The starting design was an 89-residue minibinder whose first two helices lay against the strands of a formylmethanofuran dehydrogenase subunit E domain-containing protein from Thermoprotei.

Target sequence: MSWGLTLDEAIRFHGHLGPWLVIGYRAGVLARSKLEPKDFHDIRCVVRVPNKIPYSCSVDGVQASTCCTLGKGSIVVEDCEDFEFIFINRVSKEVLRLKLRREVLDKLLSFKSIDEAVNYIEGLKDWELFELS

Starting binder sequence: SLRAILRLMDVPTDSGAGEKYRRIMANLLLLYMEPDDPEAAEWLRSLKESVREALADPELSEEMRAAIEEFFGGQESFLEEDGDFTFPN

Structure prediction before any mutation:
Amino acid sequence: MSWGLTLDEAIRFHGHLGPWLVIGYRAGVLARSKLEPKDFHDIRCVVRVPNKIPYSCSVDGVQASTCCTLGKGSIVVEDCEDFEFIFINRVSKEVLRLKLRREVLDKLLSFKSIDEAVNYIEGLKDWELFELS
Amino acid sequence: SLRAILRLMDVPTDSGAGEKYRRIMANLLLLYMEPDDPEAAEWLRSLKESVREALADPELSEEMRAAIEEFFGGQESFLEEDGDFTFPN
């Protein structure tokens, strides 16, 4: 990849592996696939999640996979009781809205260990993880 | 506000005028996120054009029309070439 971090690099950046890091990371990977930005200059995002651990860890995941970062002002984080990732290609003007599926959220809350939660997320297809619009 | 833009995004866009409607949403989002960007004047121009084109399109759904009119309601001068707007609540 000429830009963005691998998941391993994202884990080192974030400090550990967790399900919300992976969710944010995958949201960004999916957005890059759908919106086809030429490089990191062309993509912007809004992350709408509760501003508390573990949910806010998804912000690090999105930053890692898309290079939309707080430092560049290319990511906006909104504290709310939703789990949404909104991306725009600023050249093509295409917008992608990803909502975490409710059944995924409910399942994640049932796990007692991080490893179980991560394994569950990694076993899901993108359309099983997110509702796309 | 972002919530006002999100309400626009909740409207289904799979009808004939959907592309014009999505362009409105895209320019609003860019203006919201990067109001000081050197291209913001062009995004505003594109937004005005997209609103005019959408409202003139007979294939615009009633839901899309209502959402646009609610978003820009009370800002009648917005569509003039030198008109401004503020993001609603």

On binder helix 2, L29, L30 and M33 covered a hydrophobic patch that included the target's V46, V76 and I88. Helix 1 lay alongside, and the binder's D10, E34 and D37 formed salt bridges with target arginines at the rim. Every structure here was computed, and each verdict on binding came from assessing those models, with nothing measured.

The first mutant, M33I, was predicted to bind better than the starting design. The isoleucine in helix 2 met the same target residues as the methionine, R44, C45, V46 and V76, while the binder's L29 picked up the target's V95. A stiffer, branched side chain may have fitted this patch more snugly. This mutant became the reference, the design on which further edits were made and against which they were judged.

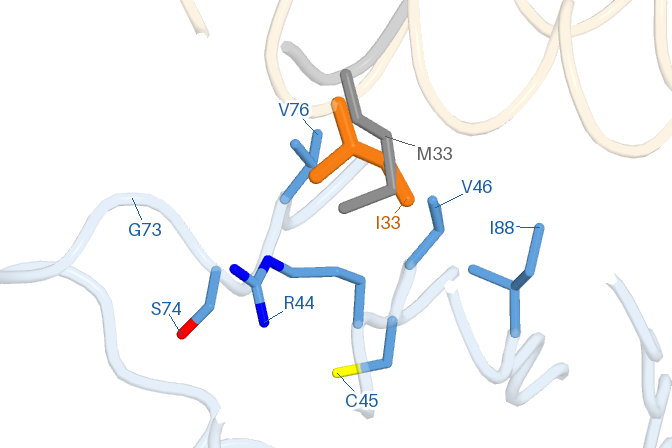
M33I, with the old side chain in gray, the new one in orange, and target residues including R44, C45, V46 and V76 in blue. The close-ups each come from a single predicted structure, whose polar contacts are dashed; the text goes by what most predictions agree on, which may be fewer bonds.

D14R, E39G and T86S together left predicted binding about the same. Binder loop positions 14 and 86 had no lasting contact with the target before or after. In helix 3, glycine removed E39's salt bridge to the target's R90, suggesting that this link was dispensable. The reference was kept.

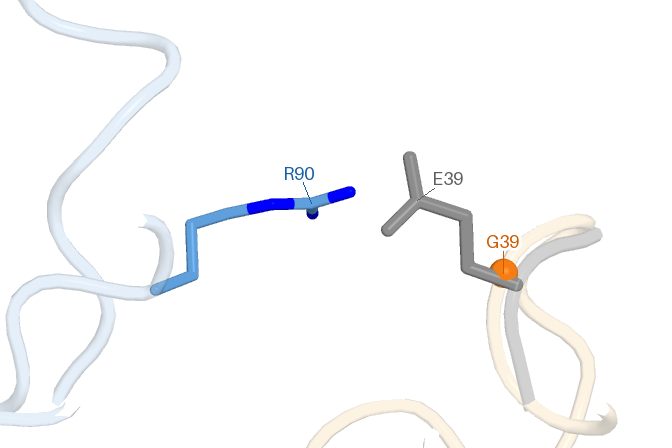
E39G beside the target's R90.

With N27Y, M64E and Q75N, the modelled interface again held level. Tyrosine in helix 2 traded a hydrogen bond to the target's K93 for contact with the same lysine, whose long carbon chain can accommodate a ring. The other two positions stayed clear of the target.

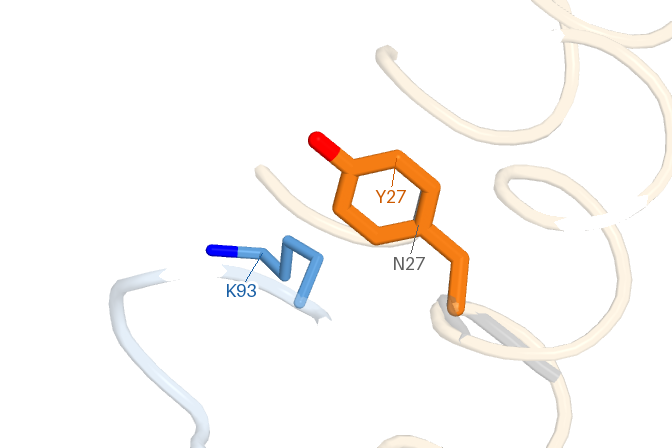
N27Y next to the target's K93.

A26G, L28A and E34Q were predicted to be tolerated as a set. Glycine 26 only grazed the target, and position 28 made no steady contact. In the loop after helix 2, glutamine gave up the salt bridges to the target's R44 and R90 but hydrogen-bonded to R44 and the backbone of K72. The binder's D37 switched from R90 to R44, so these polar contacts seemed able to rearrange at little cost.

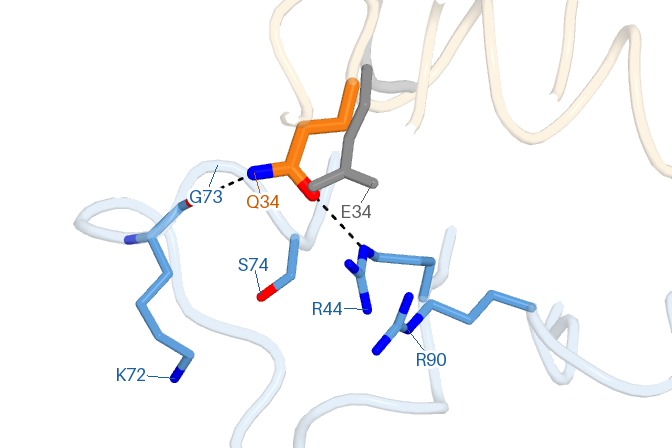
E34Q among the target's R44, K72, G73 and R90.

The mutant carrying L2M, R23L and M25I outperformed the reference in silico. In helix 1, methionine kept the leucine's contacts with the target's R48 and E78 and reached on to V46 and I86. In helix 2, leucine replaced an arginine that had sat near the like-charged target K93, and rested against that lysine instead. Position 25 made no steady contact, while the binder's L29 gained the target's I86. Extra hydrophobic contact and relief of repulsion were both plausible contributors, though neither was isolated. All three edits entered the new reference.

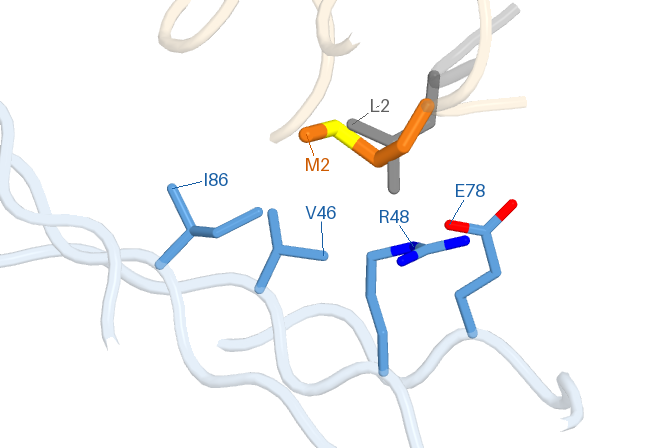
L2M with the target's V46, R48, E78 and I86.

M2Y, L6K and L29F together gave a far poorer predicted binder. Tyrosine 2 gained a hydrogen bond to the target's E84 but lost V46. Lysine 6 replaced leucine's contacts with the target's R48 and R97 with a positive charge close to R97. Phenylalanine 29 left the target's I88 and V95, touching V46 and I86 instead. Repulsion or an ill-fitting ring could each have mattered, and the set was dropped.

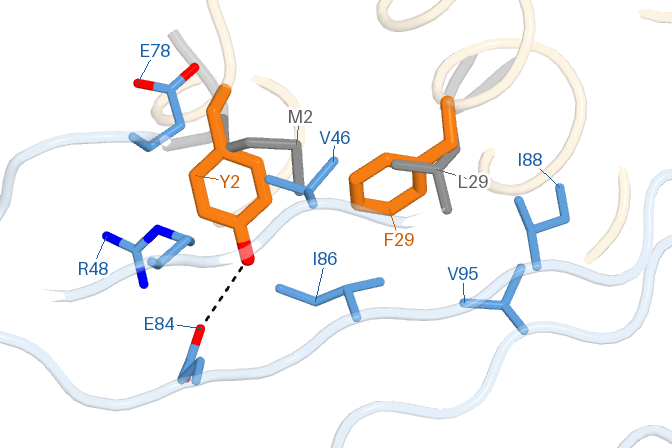
M2Y and L29F near the target's V46, E84, I86, I88 and V95.

S46I made no appreciable difference to predicted binding. Serine and isoleucine alike only brushed the target's K93 from helix 3, so the added hydrophobic bulk apparently had little to cover.

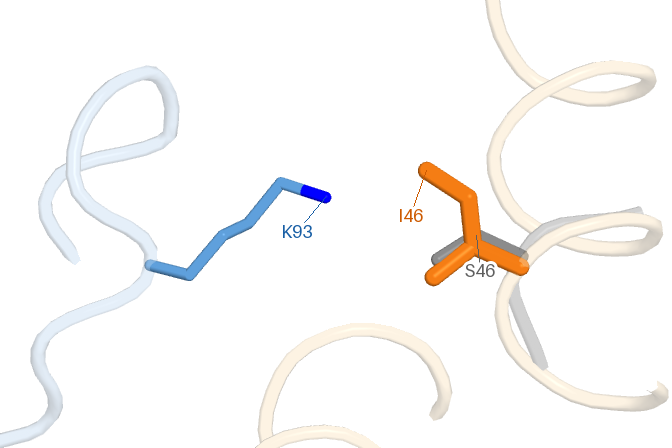
S46I and the target's K93.

M2E was predicted to be tolerated. Glutamate lost the methionine's contacts with the target's V46 and I86 and approached the like-charged E78, but it formed a salt bridge with R48, and the binder's L6 took up I86. These changes may have balanced out. Methionine stayed in the reference, although it did not appear essential.

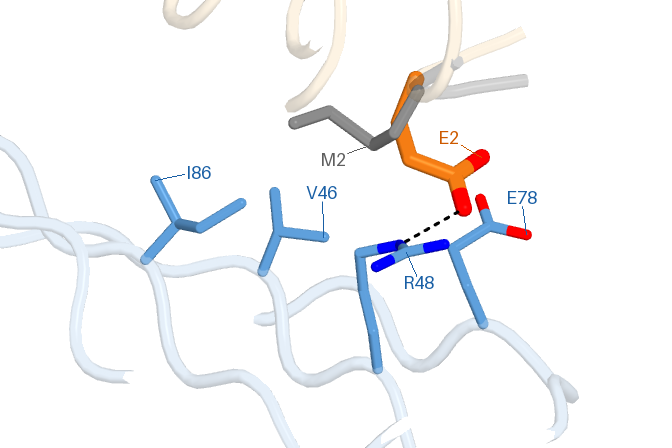
M2E alongside the target's V46, R48, E78 and I86.

Under L29Y, Y32Q and E39Q, the modelled interface deteriorated. Like phenylalanine before it, tyrosine 29 gained the target's V46 and lost V95. Glutamine 32 gave up the contacts that tyrosine had made from helix 2 with V46 and V76, and the binder's I33 lost the target's C45. Glutamine 39 lost the R90 salt bridge, but removing that had been tolerated earlier, so disturbance of the hydrophobic patch was the likelier cause. The edits were discarded.

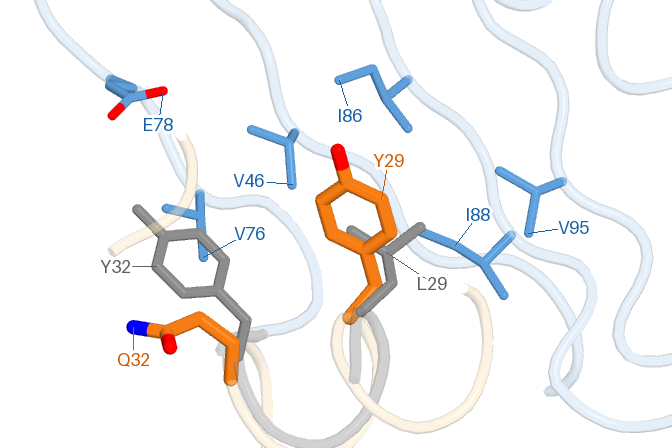
L29Y and Y32Q over the target's V46, V76, I86, I88 and V95.

E34D performed on a par with the reference in silico. The shorter acid made less close contact with the target's R44 but kept the salt bridge, and the binder's D37 also paired with that arginine. Side-chain length seemed to matter little in this loop.

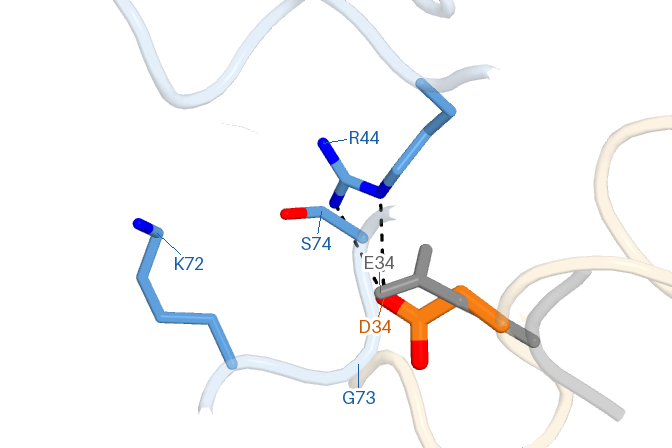
E34D near the target's R44, K72, G73 and S74.

Combining L23D, D37S and E39D left the modelled interface much as it was. Aspartate 23 lost leucine's contact with the target's K93, and serine 37 lost the salt bridge to R90, while aspartate 39 preserved its own. The leucine contact at position 23 therefore looked optional, and the reference stood.

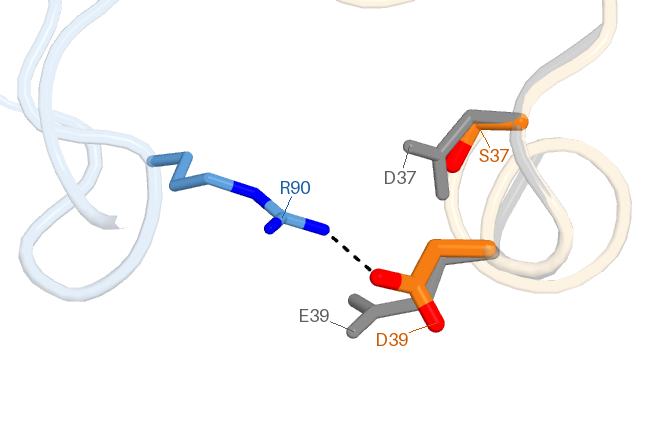
D37S and E39D beside the target's R90.

L29I was neither a better nor a poorer predicted binder. Isoleucine let go of the target's I86 but held I88 and V95. Both aromatic replacements had lost V95, which hinted that this position suited an aliphatic side chain of about leucine's size, although the rings were never tried alone.

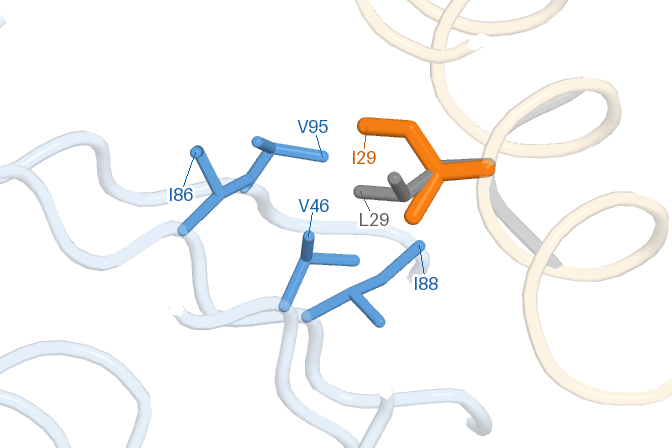
L29I against the target's I86, I88 and V95.

The mutant with M2A, A26H and L30G underperformed in silico. Alanine 2 lost the methionine's side-chain contacts and made just a backbone hydrogen bond to the target's E78. Histidine 26 spread across the target's I88, R90, K93 and V95 and bonded to the backbone of N89, while the binder's N27 lost its hydrogen bond to K93. Glycine 30 all but vacated the leucine's place against I88, R90 and K93, and may also have loosened helix 2. The histidine's new contacts evidently did not make the set worthwhile, and it was not kept.

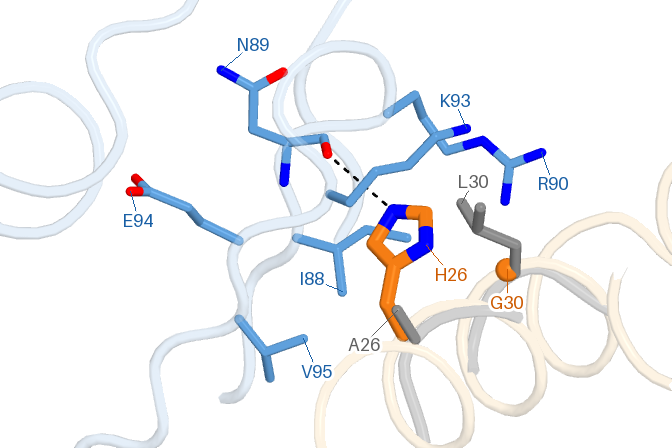
A26H and L30G with the target's I88, N89, R90, K93 and V95.

L6G had little effect on predicted binding. Removing this helix 1 side chain lost the contact with the target's R48 and left only a faint one with R97. The leucine thus seemed to contribute little, and any harm from the earlier lysine would more likely have come from its charge.

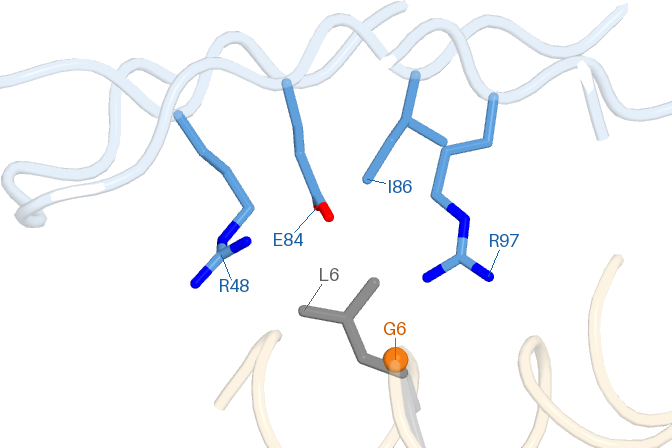
L6G near the target's R48 and R97.

A26R alone was predicted to be severely damaging. Like alanine, arginine touched the target's K93, and it added a hydrogen bond to that residue's backbone. However, the binder's L23 and N27 both lost their hold on the lysine. A long, positive side chain probably crowded this stretch of helix 2, a reading consistent with glycine being tolerated and with histidine also costing the N27 bond. Alanine was retained.

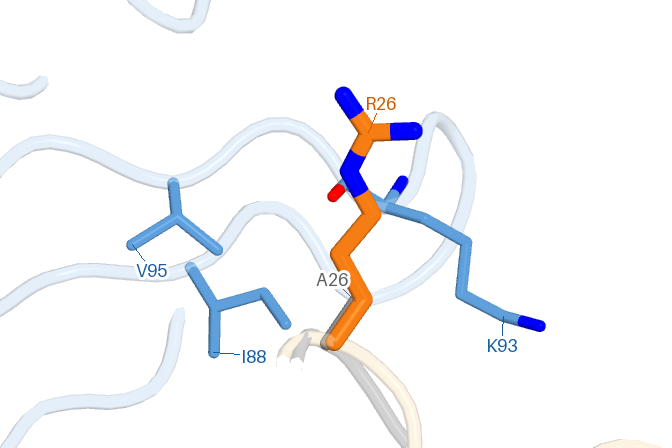
A26R by the target's I88, K93 and V95.

D10E was predicted to bind about as well as the reference. Either acid could reach from helix 1 to form the salt bridge with the target's R97, so the reference went unchanged.

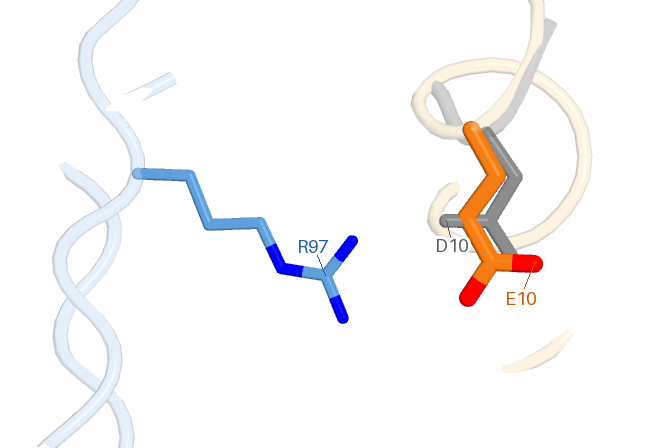
D10E facing the target's R97.

The best design overall carried M33I together with L2M, R23L and M25I. It was predicted to bind better than the starting design, and its interface was modelled with confidence.

Final binder sequence: SMRAILRLMDVPTDSGAGEKYRLIIANLLLLYIEPDDPEAAEWLRSLKESVREALADPELSEEMRAAIEEFFGGQESFLEEDGDFTFPN

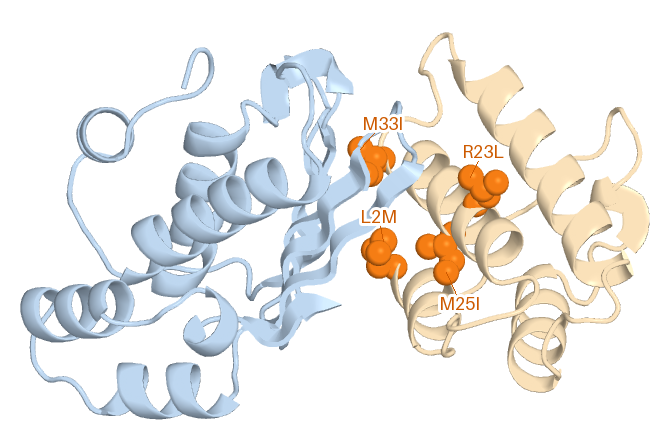
The final complex, with the target in pale blue, the binder in pale orange, and side chains that differ from the start as orange spheres.

For this target, the predictions favored a hydrophobic helix 2 laid across its V46, V76, I86, I88 and V95. On the binder, that meant isoleucine at 33, leucine or isoleucine at 29, and probably keeping L30 and Y32, though those two were only changed alongside other edits. Position 26 did best with a small side chain next to the target's K93. Methionine or glutamate served at position 2.

The rim was more forgiving in the models. Either acid suited binder position 10 opposite the target's R97, and the acids at 34, 37 and 39 could each be replaced, in the combinations tried, with little predicted cost. The clearest thing to avoid was arginine at 26. With less certainty, the predictions also argued against rings at 29, stripping the side chains at 30 or 32, and placing positive charge close to the target's K93 or R97.